User: The target is a rhodanese-like domain-containing protein from Clostridiaceae: MYKDIDITESIKLIDENKDLIILDVRTEEEYKEDGYIKNAKLIPLGRLLFSIDELDGYEDSPILVYCRRGSRSMQACEILEDNGFTELYNMMGGFSKLVNEGPKELWNK

The starting binder is an antibody Fv: VH: EVQLQQSGPDLVKPGASVKISCKTSGYTFIASRMHWVKQSHGKSLEWIGGIRAYSGKTSYNQKFKDKATMTVDKSSSTGYMELRSLTSEDSAVYYCTREDYDPDVNPYNIYWGQGTLVTVSS VL: DIQMTQTTSSLSASLGDRVTITCSASQGIGDSLNWYQQKPDGTVKLLIYYTDDLASGVPSRFSGSGSGTDYSLTISNLEPEDIATYYCQQFYRGTWTFGGGTKLEIK

Predicted structure:
């Protein structure tokens, strides 16, 4: 089961968990052109199921999943949950909300 | 391009069951989520539930959890919804949808089937 | 359960008009709101996803806005092909609820 968390909770999670896996499920174009959360691993949603082995060893790690607004990352959380990942957080509002409301230090352009 | 082709129409008797198919084409069916929607004549759209194509896990609207059963067949890229214990209140058009994204242009989309008319008559 | 309300069940407008269709949720839905167009033949298409994102192939005269519990669909410069019923739909936490629909008629 995954948890929907807002931007404030997401920022706190990033700050408090040095071992947090940050998973970006946007397109490569979005990642390259719009910026990304520092240390995020990019696995676009359409490839996630077929690239699940890139997350081998992290099945019990905290993973924060984001996309542009929160819809694709919800689907990503469902895929990961079905594949044995146990601590999943969906960032509501996504990268768009983080850029508008969050500290600039958390993301690169 | 994703396309959804539904079976039917179906004319059925009260108390019987009906199983509607929804065959999909396009990119990756197993990474998608399929939803079923009811529309009674002259009325709004009503969500029945959703099914994860990869795992077969379901989420039902509480109103329909004793009426509908959703399944998928990954080998044929086809989803199914069975309606049981039919009454006249089950007469409606039933839509399948596929929640997916197009990697070329739009990373998110919801595609709709053409609808299946089910008529329950004595 | 999250209830979605479209107070206006039908609208009549002239070609070229600007029309706004509203939708309210019984609780906050975090902008998790789509708009659909259902043509008279029953065909349904996604118009707007996530409050204000235009779906592929949808004309720019369609736009969405809102936050919290209050959302709207605006159609500028009405065209004959815009004769349809318009539904809002929430998808907060993976469940769906549709509004009652707003039927748009053009004189």
């Amino acid at each position: 089961m995954y948890k929907d968390i807002d931007i404030t909770e997401s920022i706190k999670l990033i700050d408090e968990n040095k071992d947090l896996i940050i998973l970006d499920v946007r397109t490569e174009e979005e990642y390259k052109e719009d910026g990304y959360i520092k240390n995020a691993k990019l696995i676009p949603l359409g490839r996630l199921l077929f690239s699940i082995d890139e997350l081998d060893g992290y099945e019990d790690s905290p993973i924060l999943v984001y996309c542009r607004r929160g819809s694709r990352s919800m689907q990503a959380c469902e895929i990961l949950e079905d594949n044995g990942f146990t601590e999943l957080y969906n960032m509501m509002g996504g990268f768009s909300k983080l850029v508008n409301e969050g500290p600039k230090e958390l993301w690169n352009k | 391009e994703v396309q959804l082709q539904q079976s039917g129409p179906d004319l059925v008797k009260p108390g019987a069951s009906v199983k509607i198919s929804c065959k999909t084409s396009g990119y990756t069916f197993i990474a998608s989520r399929m939803h079923w929607v009811k529309q009674s004549h002259g009325k709004s759209l009503e969500w029945i539930g959703g099914i994860r194509a990869y795992s077969g896990k379901t989420s039902y609207n509480q109103k329909f959890k004793d009426k509908a059963t959703m399944t998928v067949d990954k080998s044929s890229s086809t989803g199914y919804m069975e309606l049981r214990s039919l009454t006249s209140e089950d007469s409606a058009v039933y839509y399948c949808t596929r929640e997916d994204y197009d990697p070329d242009v739009n990373p998110y989309n919801i595609y709709w089937g053409q609808g299946t008319l089910v008529t329950v008559s004595s | 359960d999250i209830q979605m309300t479209q107070t206006t069940s039908s609208l009549s407008a002239s070609l070229g008009d600007r029309v706004t269709i509203t939708c309210s949720a019984s609780q906050g839905i975090g902008d998790s709101l789509n708009w659909y167009q259902q043509k008279p033949d029953g065909t349904v298409k996604l118009l707007i996803y996530y409050t204000d994102d235009l779906a592929s192939g949808v004309p720019s005269r369609f736009s969405g806005s809102g936050s919290g519990t209050d959302y709207s669909l605006t159609i500028s410069n009405l065209e004959p092909e815009d004769i349809a019923t318009y539904y809002c739909q929430q998808f907060y936490r993976g469940t769906w609820t549709f509004g009652g629909g707003t039927k748009l008629e053009i004189k």

How does it sit?

Advisor: Heavy I30, heavy Y54 and heavy Y101 cover the target's L45, G46, L49 and F50 patch. Heavy R33 and heavy R52 pair with acidic E78, E81 and D82, while light D52 and light D53 face basic R68 and R69.

Numbering is sequential along each chain, and residues without a heavy or light label are the target's. Every structure, gain and loss here is a computational estimate, not a measurement.

User: Heavy Y54 rests against L49 and D82, heavy S55 hydrogen-bonds to D82, and light G94 has no lasting contact. Does combining heavy Y54I, heavy S55Y and light G94I favour binding or disfavour it?

Advisor: It strongly disfavours predicted binding, so the start remains the reference, our best design so far. No reliable pose emerges, though tyrosine may be too bulky to replace serine beside D82.

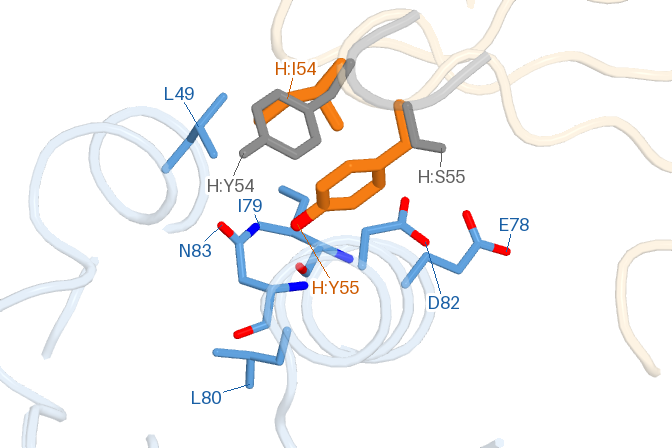
Heavy Y54I and heavy S55Y on the earlier pose near L49 and D82, with old side chains gray, new ones orange and target residues blue. Dashes in these pictures mark polar contacts in a single prediction; some don't hold up in repeat predictions, and the text doesn't count them.

User: Heavy A31 grazes Q75 and I79, heavy Y54 meets L49 and D82, and light Y49 hydrogen-bonds to R68. Evaluate the effect of heavy A31K, heavy Y54L and light Y49R on affinity.

Advisor: Predicted affinity increases greatly, and this candidate becomes the reference. The pose shifts: heavy K31 displaces heavy I30 on L49 and F50, while the other new residues lack steady contacts. Heavy Y101 gains a hydrogen bond to Q75, and light D31 a salt bridge to R69. The reseating may matter more than any single swap.

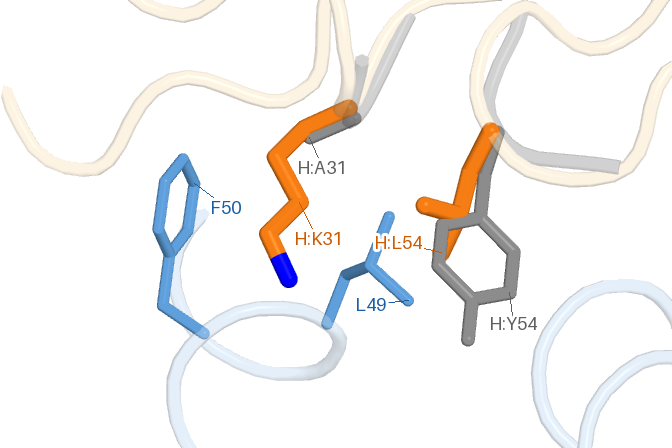
Heavy A31K and heavy Y54L near L49 and F50, with the old binder overlaid on the new pose.

User: Heavy P103 lies against F50, heavy Y108 brushes Q75, and light S32 hydrogen-bonds to S71. Suppose heavy P103T, heavy Y108D and light S32A were present. Would this be a poorer binder?

Advisor: Yes, a much poorer one is predicted. The new residues make glancing contact at most, and heavy Y101 leaves L45. Losing hydrophobic packing and the serine hydroxyl probably contributes.

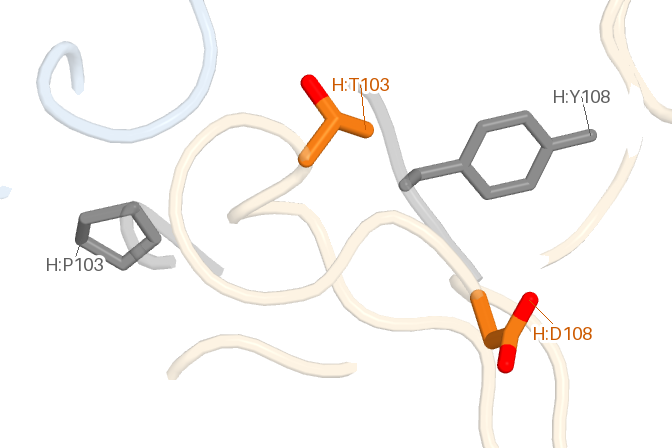
Heavy P103T and heavy Y108D, with the old binder overlaid on the new pose and no target residue close enough to draw.

User: Heavy R52 pairs with D82, light D31 holds R69 and S71, and light Y92 meets D4 and M74. What would you expect from heavy R52Y, light D31Q and light Y92R?

Advisor: Expect much weaker binding, likely. The placement is uncertain, but removing the charges that pair with D82 and R69 is a plausible cost.

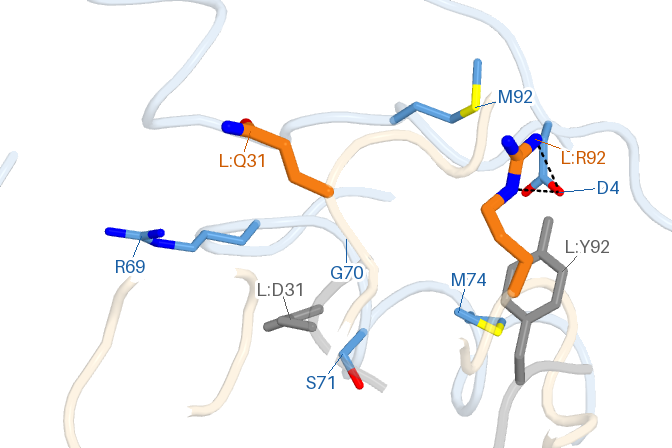
Light Y92R and light D31Q near D4, R69, S71 and M74.

User: Heavy T28 touches F50, light R93 meets Y2 and D4, and light G94's backbone bonds to E78. With heavy T28A, light R93L and light G94Q, would the complex be more or less stable?

Advisor: Far less stable, by prediction, with no dependable pose. Leucine cannot keep the D4 salt bridge, and replacing glycine may strain the loop.

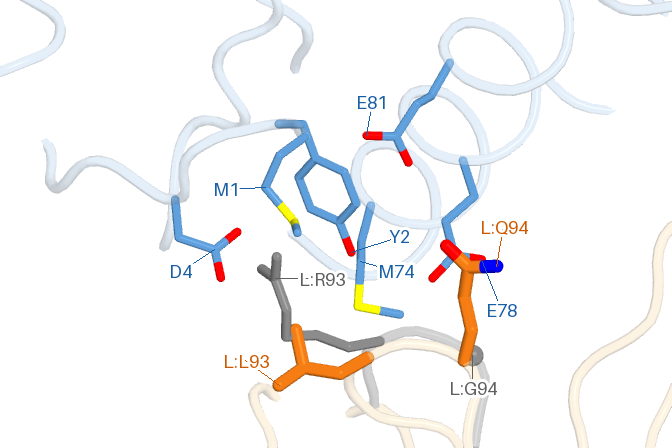
Light R93L and light G94Q on the earlier pose near Y2, D4 and E78.

User: Heavy Y101 nestles among L45, Q75 and I79, while heavy D102 skims G46 and F50. Do heavy Y101W and heavy D102S favour binding or disfavour it?

Advisor: They strongly disfavour modelled binding. Tryptophan keeps L45 and Q75 but loses I79 and the Q75 hydrogen bond; serine stays peripheral. The larger ring may fit poorly.

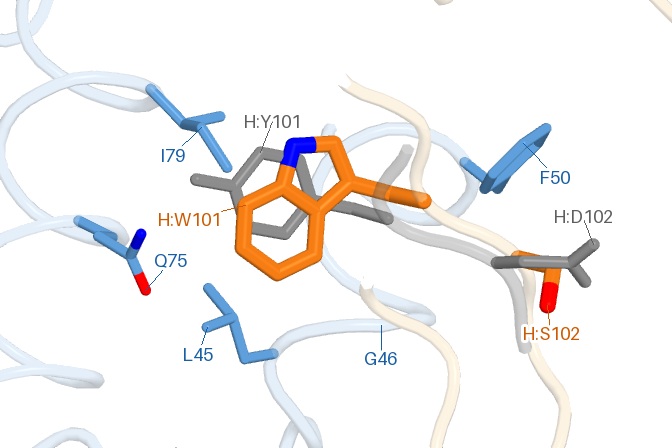
Heavy Y101W and heavy D102S near L45, F50, Q75 and I79.

User: Heavy P103 touches F50, heavy P107 touches R72, and light D31 holds R69 and S71. Evaluate the effect of heavy P103D, heavy P107T and light D31S.

Advisor: Computed affinity falls sharply. Without a trustworthy pose, I can only infer that losing the prolines loosens the loop, while serine forfeits the R69 salt bridge.

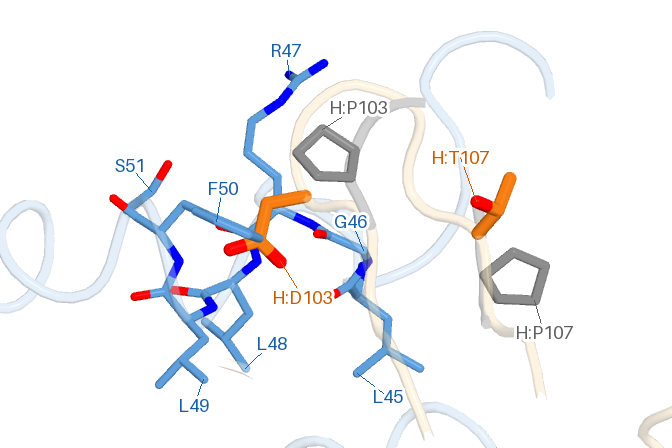
Heavy P103D and heavy P107T on the earlier pose near G46, R47 and F50.

User: Heavy R52 pairs with D82, and light G30 has no steady partner. Suppose heavy R52W and light G30L were present. Would this be a poorer binder?

Advisor: No, a better one is predicted, and both swaps join the reference. Tryptophan lies against I79 and hydrogen-bonds to D82; leucine reaches G70 and M92. The added nonpolar contact seems to outweigh light D31's lost bonds to S71.

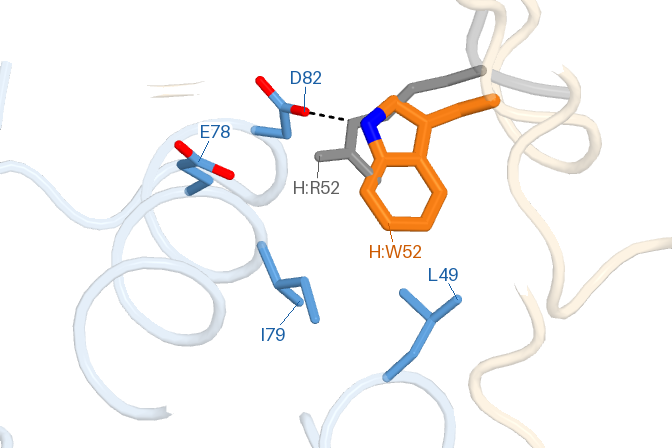
Heavy R52W near L49, E78, I79 and D82.

User: Heavy Y101 touches L45 and I79, heavy D102 grazes G46, and light L30 covers G70 and M92. What would you expect from heavy Y101F, heavy D102P and light L30F?

Advisor: Expect much weaker binding. Heavy F101 adds Q75, but light F30 loses G70, heavy P103 leaves R47, and light D52 loses R68. Proline, still grazing G46, may distort the loop, or light F30 may be too bulky.

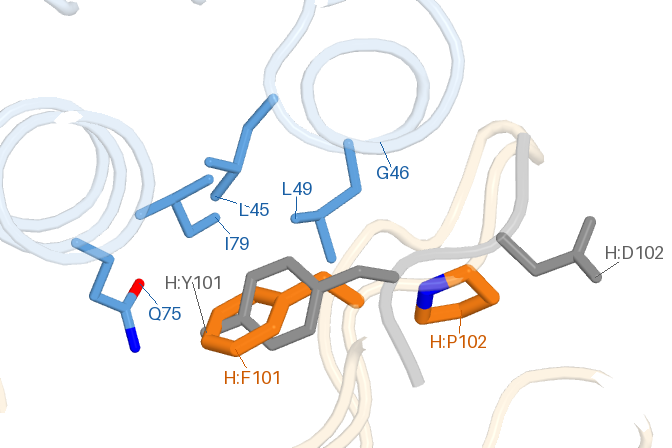
Heavy Y101F and heavy D102P near L45, G46, Q75 and I79.

User: Heavy K31 touches F50, heavy L54 lacks a steady partner, and heavy Y101 meets L45 and I79. With heavy K31A, heavy L54K and heavy Y101F, would the complex be more or less stable?

Advisor: More stable, as modelled, making this candidate the reference. Alanine fits against L49 and F50, lysine hydrogen-bonds to N83, and phenylalanine contacts L45, Q75 and I79. Nonpolar groups plausibly suit that patch. No swap earns sole credit, but heavy Y101F alone probably does not explain the previous loss.

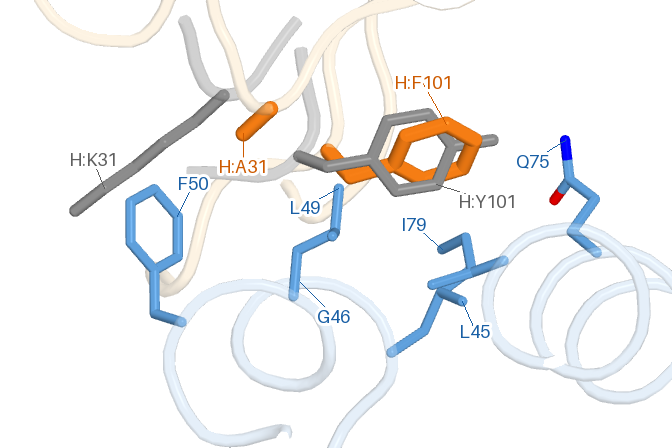
Heavy Y101F and heavy K31A near L45, L49, F50 and I79.

User: Light S32 bonds to S71, light Y50 spans S71, R72 and Q75, and light Y92 meets D4 and M74. Do light S32N, light Y50T and light Y92F favour binding or disfavour it?

Advisor: They strongly disfavour predicted binding. Asparagine keeps the S71 bond, but threonine only brushes S71, and phenylalanine retains M74 without bonding to D4. The tyrosines' hydrogen bonds and broad packing are probably missed.

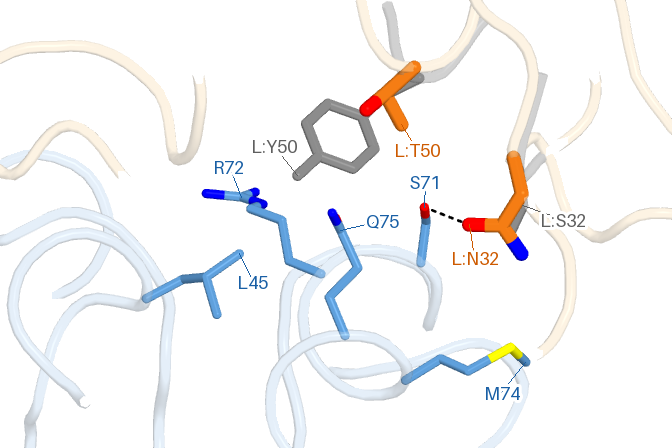
Light Y50T and light S32N near S71, R72 and Q75.

User: Heavy F101 contacts L45, Q75 and I79, light F91 covers M74 and Q75, and light Y92 meets D4 and M74. Evaluate the effect of heavy F101H, light F91I and light Y92R.

Advisor: Predicted affinity decreases greatly. Histidine keeps only I79, and isoleucine makes faint contact. Arginine forms a salt bridge with D4, apparently too little to offset the lost aromatic packing.

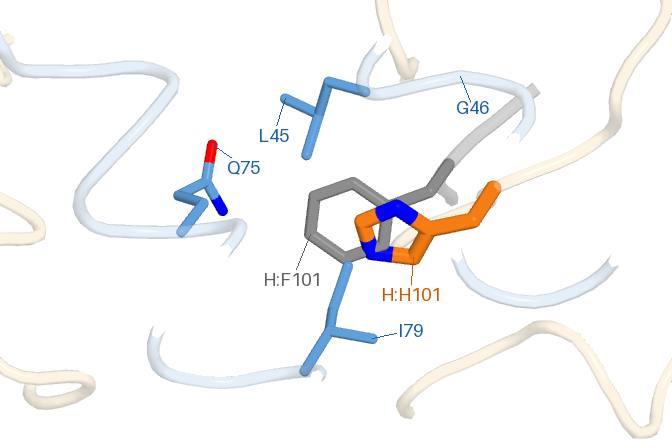
Heavy F101H near L45, Q75 and I79.

User: Heavy F101 and light Y50 both touch Q75 and nearby residues. Suppose heavy F101T and light Y50R were present. Would this be a poorer binder?

Advisor: Yes, a far poorer one, by prediction. Threonine merely skims the hydrophobic patch. Arginine keeps S71 and R72 but loses Q75, and its positive charge probably repels R72.

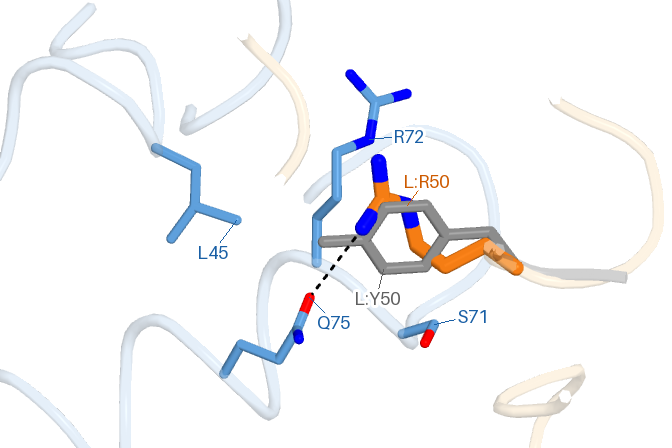
Light Y50R near S71, R72 and Q75.

User: Heavy S55 bonds to D82, heavy P107 grazes G46, and light F91 covers M74 and Q75. What would you expect from heavy S55T, heavy P107R and light F91V?

Advisor: Expect much weaker binding. The pose is too uncertain for contacts to explain it, though valine may be too short to replace the ring.

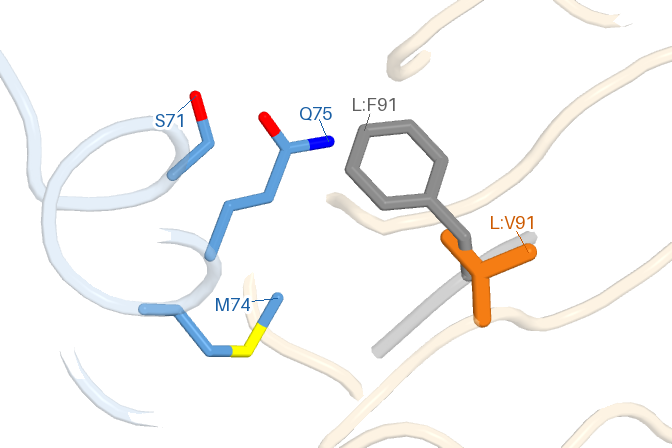
Light F91V near S71, M74 and Q75.

User: Heavy D102 skims G46, light S32 bonds to S71, and light D52 pairs with R69. With heavy D102L, light S32Q and light D52E, would the complex be more or less stable?

Advisor: Much less stable, as computed. Leucine stays peripheral and glutamine bonds to S71, but glutamate loses R69. Light F91 also leaves M74, and light Y92 loses D4. The longer side chains may push the light chain out of position.

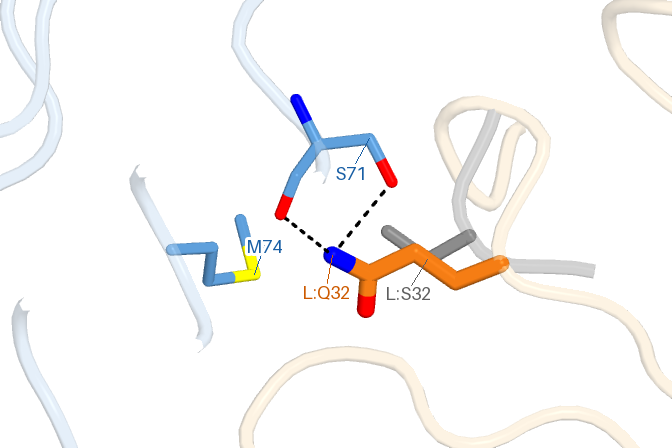
Light S32Q near S71 and M74.

User: Which design comes out best, and what does this target want?

Advisor: The best is the current reference: VH: EVQLQQSGPDLVKPGASVKISCKTSGYTFIASRMHWVKQSHGKSLEWIGGIWAKSGKTSYNQKFKDKATMTVDKSSSTGYMELRSLTSEDSAVYYCTREDFDPDVNPYNIYWGQGTLVTVSS VL: DIQMTQTTSSLSASLGDRVTITCSASQGILDSLNWYQQKPDGTVKLLIRYTDDLASGVPSRFSGSGSGTDYSLTISNLEPEDIATYYCQQFYRGTWTFGGGTKLEIK

It carries heavy R52W, heavy Y54K, heavy Y101F, light G30L and light Y49R, with heavy A31 restored. Its interface is confidently modelled, and its predicted binding is far better than the start's.

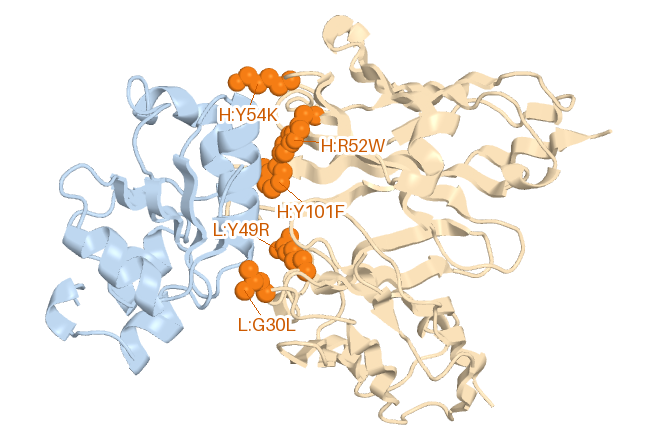
The whole final complex, target pale blue and binder pale orange, with side chains changed from the start as orange spheres.

Because the swaps come in groups, individual preferences remain inferences. The predictions favour fitted nonpolar packing: heavy A31 and heavy P103 on F50, heavy F101 among L45, Q75 and I79, heavy W52 on I79, light F91 on M74, and light L30 on M92.

Around these, they favour tyrosines that both pack and hydrogen-bond, with light Y50 at Q75 and light Y92 at D4, and small hydroxyls, with light S32 at S71 and heavy S55 at D82. Heavy K54 reaches N83, and light G94's backbone meets E78. Charges are best kept complementary: light D31 and light D52 against R69, heavy R33 against E78, and light R93 against D4.

They disfavour candidates that trade those aromatic rings for small side chains, enlarge heavy position 101 to tryptophan, lengthen snug polar contacts, replace the heavy CDR3 prolines or put positive charge beside R72.